# Antibody variants against a DUF427 domain-containing protein

This site on a DUF427 domain-containing protein mixes charged side chains with prolines, threonines and aromatic rings. A binder has to cover the nonpolar patches while finding partners for the polar groups it shields from water. The binder here is an antibody Fv. All structures are predictions, and each effect on binding is judged computationally from the modelled interface, not measured.

Target sequence: MTRQCLDKDIKIRPAKGRVHVMFDDAEIGSSLNALELDEPGAPLRIYLPREDVREDVLERSETRTTCPYKGEAHYYTLKTLTADGPDQVWYYPDPCPLVEPIRDHLAFWGDKIEYRYSEV

Starting Fv: VH: QVQLQQSGPRLVRPSQTLSLTCAISGDSVSHKLSAWSWIRQSPSRGLEWLGRTYFDSSWKNKYAVSVESRITVNPDTSRNQFTLQLNSVTPEDTALYYCAREFYRGDWPTEFDYWGQGTLVTVSS VL: QSALTQPASVSGSPGQSITISCTGTSSDVAVSIFLHWYQQHPDKAPKVLLYELSKRPSGVSSRFSGSKSGNTASLTISGLQAEDQADYHCQSLDSDYNAVFGGGTKLTVL

This is the structural model for those sequences.
Amino acid sequence: MTRQCLDKDIKIRPAKGRVHVMFDDAEIGSSLNALELDEPGAPLRIYLPREDVREDVLERSETRTTCPYKGEAHYYTLKTLTADGPDQVWYYPDPCPLVEPIRDHLAFWGDKIEYRYSEV
Amino acid sequence: QVQLQQSGPRLVRPSQTLSLTCAISGDSVSHKLSAWSWIRQSPSRGLEWLGRTYFDSSWKNKYAVSVESRITVNPDTSRNQFTLQLNSVTPEDTALYYCAREFYRGDWPTEFDYWGQGTLVTVSS
Amino acid sequence: QSALTQPASVSGSPGQSITISCTGTSSDVAVSIFLHWYQQHPDKAPKVLLYELSKRPSGVSSRFSGSKSGNTASLTISGLQAEDQADYHCQSLDSDYNAVFGGGTKLTVL
């Protein structure tokens, strides 16, 4: 049995401006409503609303991980014409209460992933 | 195939700085998915994680509280290696030192999947 | 912060099953997908045996299995063999993602 929903000083705040997510130099998502998730001891993560991410590049993955602070993560593999990104996209379909704002948001991390920002 | 090769002096005098190098082949020290750690082992303390360096928009470090005032872990991208410097050593720093790779999966570092061969460092007058 | 507690030693005869426990003492150190097991033979570096509680890397025998119950992870070795004689370490993360190792367990095959 995994531990769920332990307390941690995780901060979630709106990202400034428009956030673009690039994979292999192609834009796979863009949002004015991205969130910054600042978790002690972890890299800063950017979460985009699911509707702001290209659905056609997301392939379902059977990979699951359970974070005691955020809940169970589900994964996608990025698939484009030029590159694959195994398990480089994740989300929490039922997030722990302290990170409720990331519900229905996707996060990205991988070799060919880059974030770019533009002012509005 | 990732391989970690350690080098550095095996005898260090008290109050001096312990310096070790870990050369990487088969991966890049600046690879975004990787974090690079130093771990030591002694009969009295077992395995003890000392710290890591990783690249997340810039170089970041995380150090164990027990050594954070004395430790520096530095990447060297031109030589594809990373180093440990531990200042002001005492005989209690005598240990077998390992470098190791962690791999990021989602929001946290994973297991240490590749280890260096180990370097026994003795701190003695 | 809290430590991971392992028995100092365990022993078994060839063909038997044995279990090594790894217990977290507080909520700061998670016994979860953060928990991994390493095997270390004499004069060798540790090697990943199981990761994320129970997943086996390529090349690791299915005789090695992992589980958890509450705040205790268990490594089970079935069909014990002479080459299983080694030190076994569990490792997890604390709430700041610092790596935390258990004290280690010496397995003797009788």

HC and LC mark the antibody's heavy and light chain residues, numbered sequentially along each chain. Each variant is compared with the parent, the best design so far.

## Alanine in place of HC Tyr104, lysine in place of HC Arg105

In CDR-H3, HC Tyr104 rests on target Pro43, and HC Arg105 forms a salt bridge with target Asp87. The pair is predicted to be neutral, so the parent stays. Alanine makes no steady contact and lysine only grazes target Tyr75, suggesting that both original contacts are dispensable.

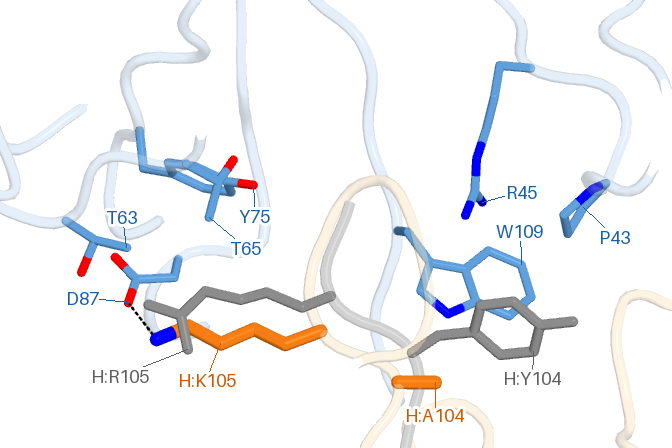
HC Ala104 and HC Lys105 near target Pro43, Tyr75 and Asp87, with old side chains gray, new ones orange and target residues blue. These views use one predicted model apiece and draw its polar contacts as dashes; the text follows the consensus of the predictions, so the two can differ.

## Tyrosine in place of LC Ile33

LC Ile33, in CDR-L1, lies against target Thr66. The swap brings a large predicted gain, and this variant becomes the parent. Tyrosine still meets that threonine, while LC Lys55 gains a hydrogen bond to the backbone of target Arg64. A longer side chain with a polar tip may seat this edge of the interface better.

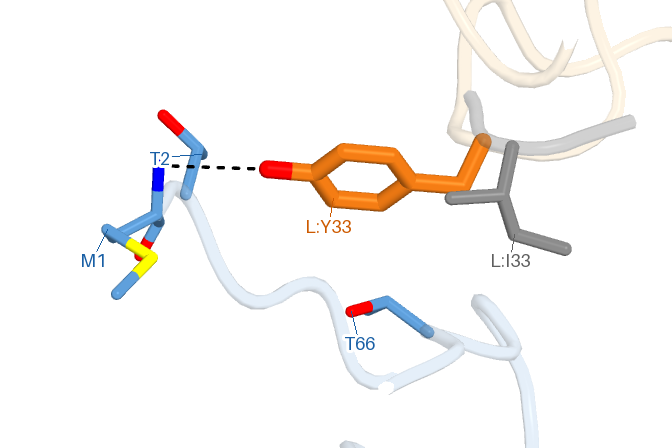
Tyrosine in place of LC Ile33, near target Met1, Thr2 and Thr66.

## Tyrosine in place of HC Asp107, isoleucine in place of LC Asp96

HC Asp107, in CDR-H3, forms salt bridges with target Arg45 and Lys70 and hydrogen bonds with target Tyr47 and Tyr92, but sits near the like-charged target Glu39. LC Asp96, in CDR-L3, skims target Pro40 and Gly41. The modelled interaction is about unchanged, and neither swap is kept.

Tyrosine lies against target Arg45, Cys67 and Trp90 and hydrogen-bonds to target Lys70 and Tyr92, while isoleucine meets target Pro40. Added packing and relief of charge repulsion may offset the lost salt bridges.

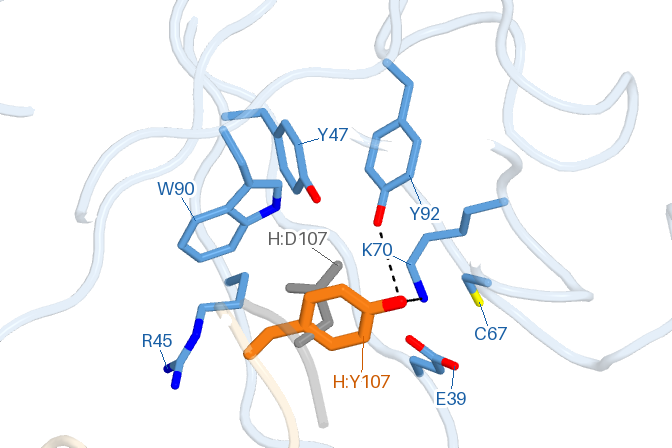
Tyrosine in place of HC Asp107, among target Arg45, Lys70, Trp90 and Tyr92.

## Proline in place of HC Glu111

HC Glu111, in CDR-H3, has no stable target contact. The swap is computed to be neutral and is set aside. Proline makes no contact either, which probably explains the tolerance, although some hydrogen bonds rearrange elsewhere.

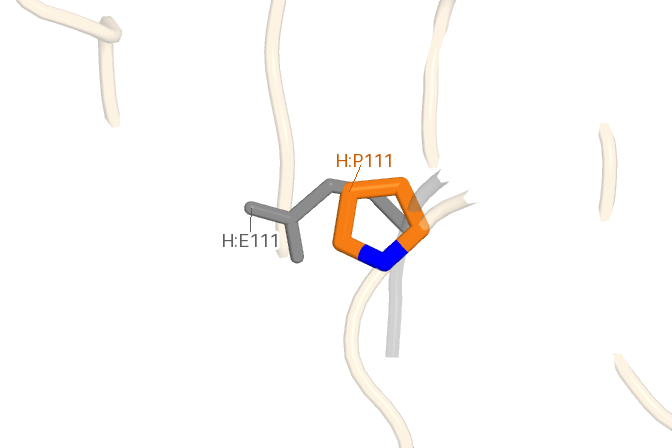
Proline in place of HC Glu111, with no target residue close enough to draw.

## Phenylalanine in place of LC Ala30

LC Ala30, in CDR-L1, brushes target Leu6 and Pro68. The modelled interaction gets weaker, so alanine stays. The ring reaches target Leu6, but LC Ser32 loses contact with target Pro68. Extra bulk may displace the loop.

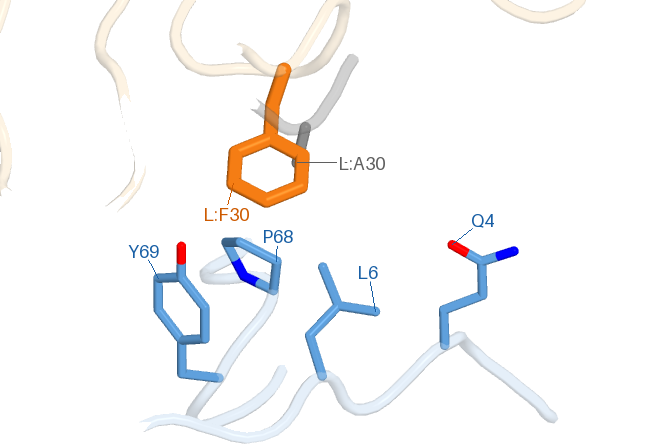
Phenylalanine in place of LC Ala30, near target Leu6 and Pro68.

## Tyrosine in place of LC Val31

The neighboring LC Val31 just reaches target Gln4. Predicted binding hardly changes, and the parent stands. Tyrosine finds no steady partner. LC Ser32 again leaves target Pro68, but here LC Tyr33 picks up that contact, perhaps compensating.

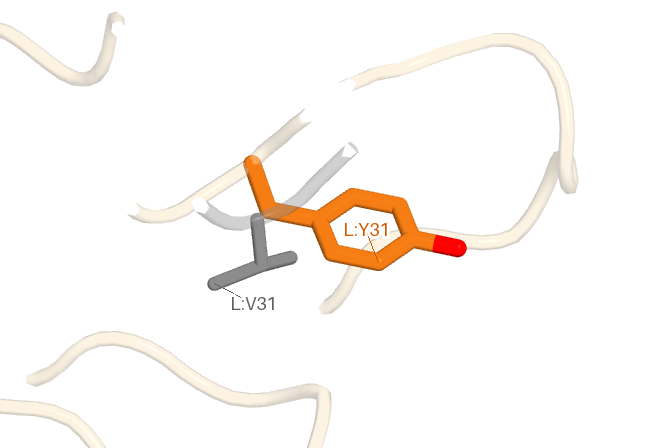
Tyrosine in place of LC Val31, with no target residue close enough to draw.

## Tyrosine in place of HC Gly106, aspartate in place of LC Tyr97

The backbone of HC Gly106 hydrogen-bonds to target Arg45. LC Tyr97, in CDR-L3, hydrogen-bonds to target Glu39 and covers target Gly41 and Ala42. The pair gives a large predicted loss and is dropped.

The antibody can no longer be placed reliably on the target. Crowding at the glycine position or an acid facing target Glu39 could be responsible, but the two effects cannot be separated.

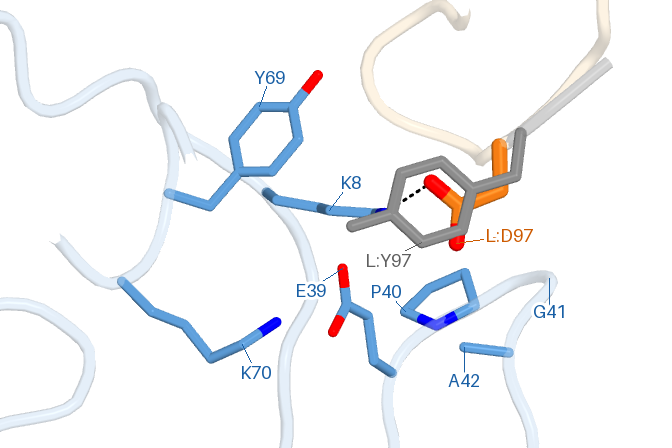
Aspartate in place of LC Tyr97, with target Glu39, Gly41 and Ala42.

## Tyrosine in place of HC Lys32, asparagine in place of LC Tyr33

HC Lys32, in CDR-H1, lies on target Trp109 and hydrogen-bonds to it and to the backbone of target Ile113. LC Tyr33 contacts target Thr66. The combination is computed to be unfavorable and is not kept.

The new tyrosine covers target Trp109 through Asp111, and asparagine still touches target Thr66. However, HC His31 and LC Lys55 lose their hydrogen bonds to the target, so the cost could arise on either chain.

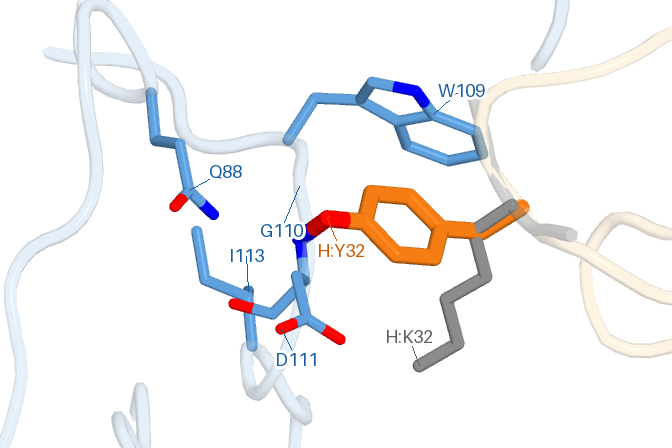
Tyrosine in place of HC Lys32, near target Trp109, Asp111 and Ile113.

## Leucine in place of LC Asp94

LC Asp94, in CDR-L3, makes glancing contact with target Tyr69. The swap is predicted to be neutral, leaving the parent unchanged. Leucine has no lasting contact, suggesting a peripheral position.

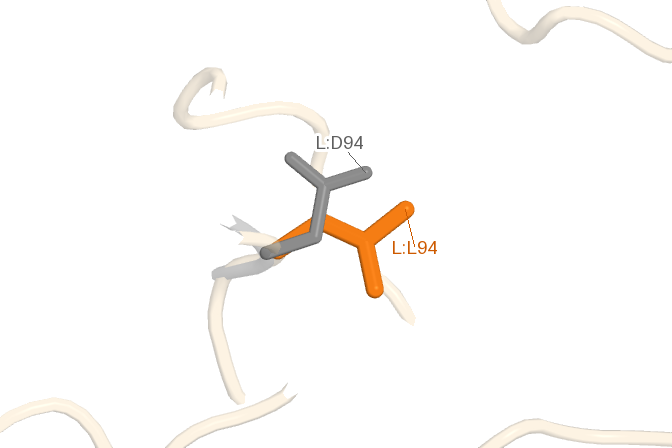
Leucine in place of LC Asp94, with no target residue close enough to draw.

## Isoleucine in place of HC Asp107

HC Asp107 pairs with target Arg45 and Lys70, hydrogen-bonds to target Tyr47 and Tyr92, and rests on target Trp90. The modelled interaction gets much weaker, so aspartate stays. Isoleucine touches target Thr65, Thr66 and Tyr92. Unlike aspartate or tyrosine, its side chain cannot hydrogen-bond, which probably leaves the target's polar groups unsatisfied.

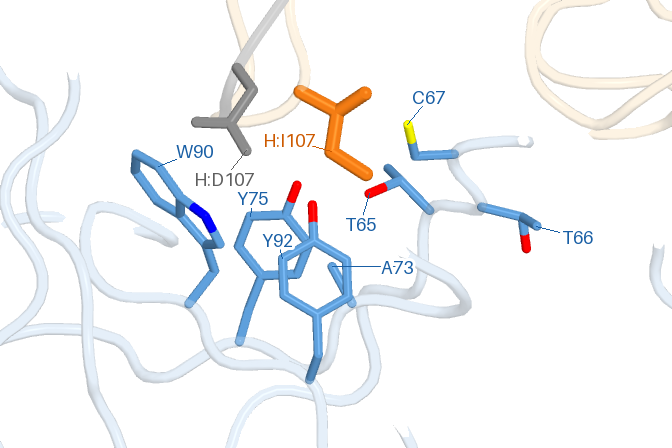
Isoleucine in place of HC Asp107, near target Thr65, Thr66 and Tyr92.

## Aspartate in place of HC Arg105

In this parent, HC Arg105 only skims target Thr65 and Tyr75. The swap is predicted to be strongly deleterious and is discarded. No reliable binding arrangement emerges. Since lysine is tolerated, charge may matter: target Asp87, the arginine's partner in the starting design, could repel an acid.

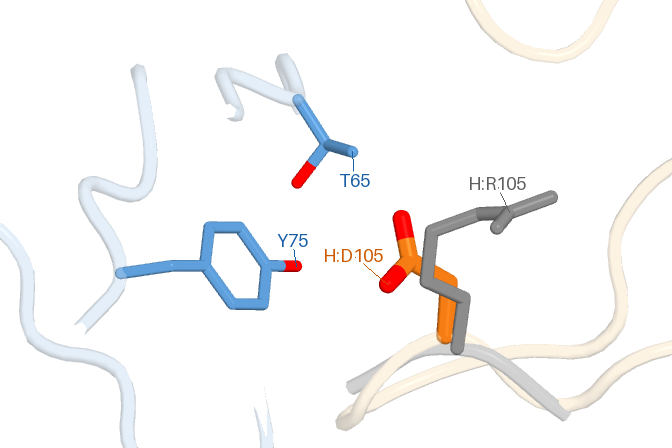
Aspartate in place of HC Arg105, with target Thr65 and Tyr75.

## Tryptophan in place of LC Ser95, tyrosine in place of LC Asp96

The backbone of LC Ser95 hydrogen-bonds to target Lys8, and LC Asp96 grazes target Pro40 and Gly41. The result is a predicted loss, and the parent stands. Tryptophan meets target Leu6 and Tyr69, with its backbone now bonding to the latter, while tyrosine makes only marginal contacts. Two large rings may shift CDR-L3 from its preferred position.

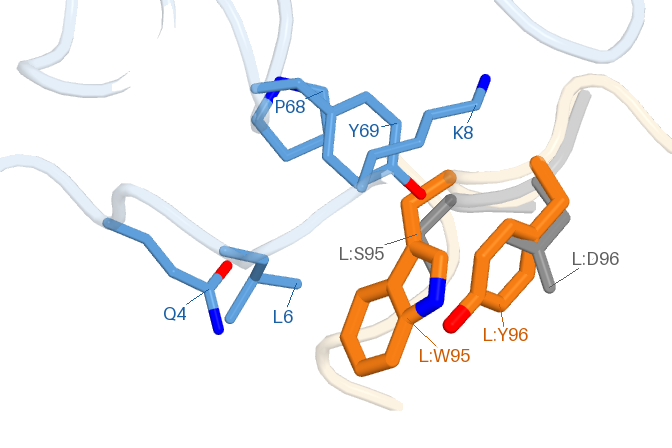
LC Trp95 and LC Tyr96 near target Leu6, Lys8 and Tyr69, with the old binder laid onto the new pose.

## Phenylalanine in place of LC Tyr33, threonine in place of LC Tyr97

LC Tyr33 sits on target Thr66, while LC Tyr97 engages target Glu39, Gly41 and Ala42. The pair is computed to be highly unfavorable and is dropped.

Phenylalanine keeps the target Thr66 contact, but threonine makes only a hydrogen bond to the backbone of target Gly41. Losing the LC Tyr97 ring is a plausible cause, though the missing hydroxyl at LC position 33 may contribute.

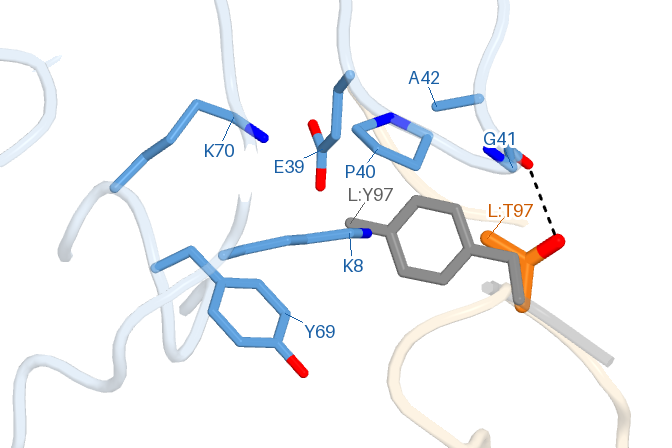
Threonine in place of LC Tyr97, near target Glu39, Gly41 and Ala42.

## Glutamate in place of LC Lys55

LC Lys55, in CDR-L2, hydrogen-bonds to the backbone of target Arg64. The swap is predicted to be deleterious, so lysine stays. Glutamate makes no steady contact, probably because it cannot donate that bond.

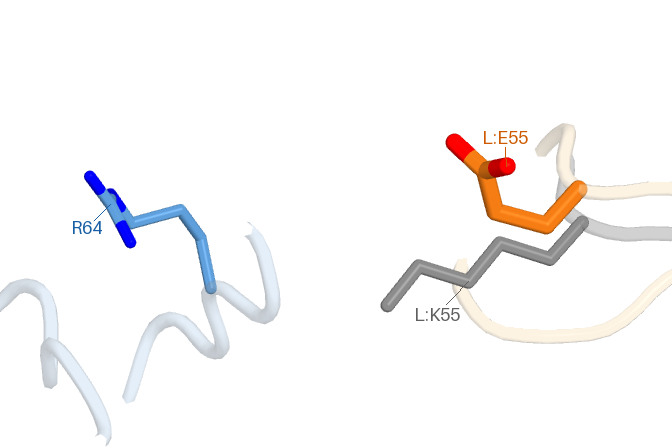
Glutamate in place of LC Lys55, with target Arg64.

## Glutamate in place of LC Tyr33, leucine in place of LC Phe34

LC Tyr33 contacts target Thr66, and LC Phe34 spans target Cys67, Pro68 and Tyr69. The modelled interaction gets stronger, and both swaps pass into the new parent.

Glutamate still lies against target Thr66, leucine holds target Pro68, and LC Tyr97 gains contact with target Tyr69. Neither position appears to need a ring, and slimmer side chains may let neighboring loops settle. Neither swap can be credited alone.

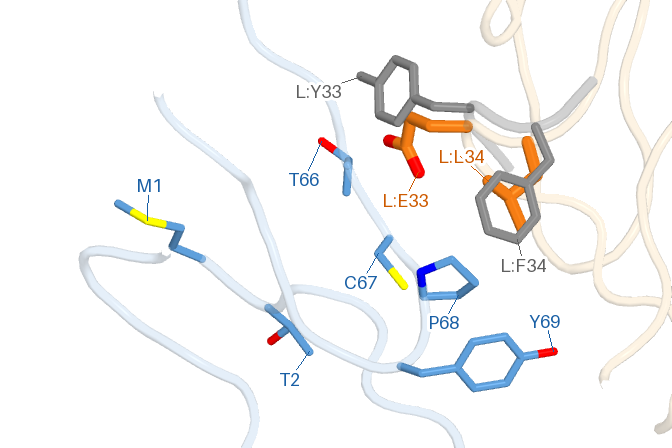
LC Glu33 and LC Leu34 near target Thr66, Pro68 and Tyr69.

## Arginine in place of HC Asp107

HC Asp107 still bridges target Arg45 and Lys70 and hydrogen-bonds to target Tyr47, Trp90 and Tyr92. The swap is computed to be unfavorable and is not kept. Arginine hydrogen-bonds to target Tyr75 and rests on target Trp90, but the original polar network is gone. Its positive charge probably suits the two basic target residues poorly.

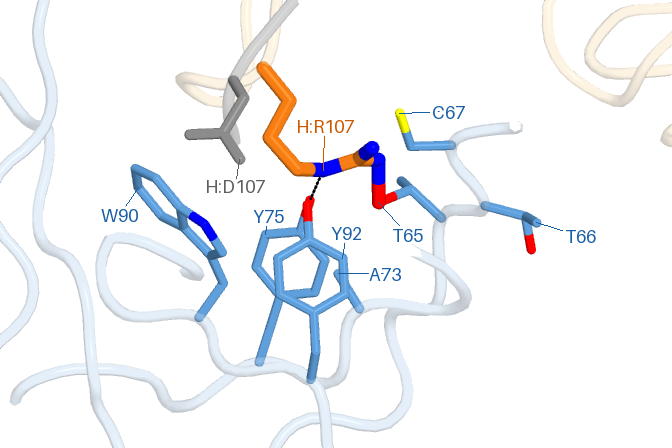
Arginine in place of HC Asp107, near target Tyr75, Trp90 and Tyr92.

## Serine in place of HC His31

HC His31, in CDR-H1, hydrogen-bonds to target Asp111. The swap is predicted to be beneficial and is carried forward. Serine keeps that bond, while a few contacts elsewhere disappear. The contacts do not explain the gain, though a small hydroxyl side chain may fit more easily.

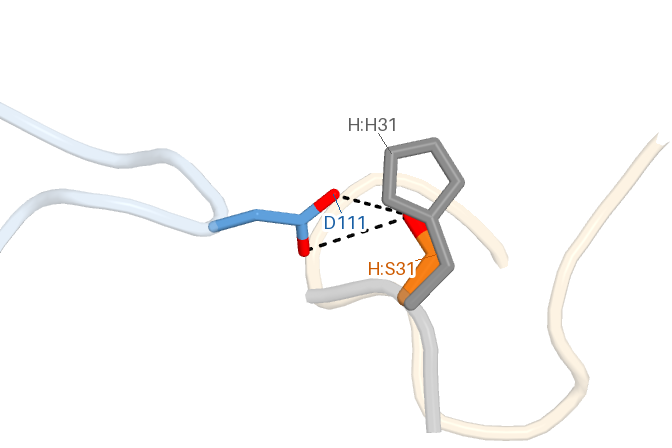
Serine in place of HC His31, beside target Asp111.

## The design with HC Ser31, LC Glu33 and LC Leu34

The best design overall carries these three swaps. It shows a large predicted gain over the start, and its interface is modelled with confidence.

Final Fv: VH: QVQLQQSGPRLVRPSQTLSLTCAISGDSVSSKLSAWSWIRQSPSRGLEWLGRTYFDSSWKNKYAVSVESRITVNPDTSRNQFTLQLNSVTPEDTALYYCAREFYRGDWPTEFDYWGQGTLVTVSS VL: QSALTQPASVSGSPGQSITISCTGTSSDVAVSELLHWYQQHPDKAPKVLLYELSKRPSGVSSRFSGSKSGNTASLTISGLQAEDQADYHCQSLDSDYNAVFGGGTKLTVL

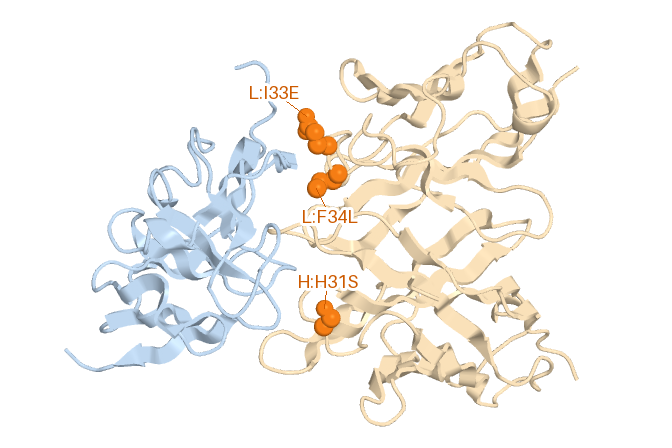
The final complex, with the target pale blue, the binder pale orange and side chains that differ from the start as orange spheres.

The predictions favor a hydrogen-bonding side chain at HC position 107 that reaches target Lys70 and Tyr92. Aspartate serves, and tyrosine is tolerated in a paired swap. Beside it, HC Gly106 bonds to target Arg45 and HC Trp108, never varied, covers target Thr65 through Cys67. In CDR-H1, serine is preferred to histidine opposite target Asp111, while HC Lys32 lies on target Trp109.

On the light chain, the predictions favor LC Glu33 with LC Leu34 over target Thr66 and Pro68, and a donor such as LC Lys55 for the target Arg64 backbone. They probably also favor LC Tyr97 at target Glu39, although it changes only in paired swaps.

They argue against isoleucine or arginine at HC position 107, acids at HC position 105 or LC position 55, and bulky rings at LC position 30 or at LC positions 95 and 96 together.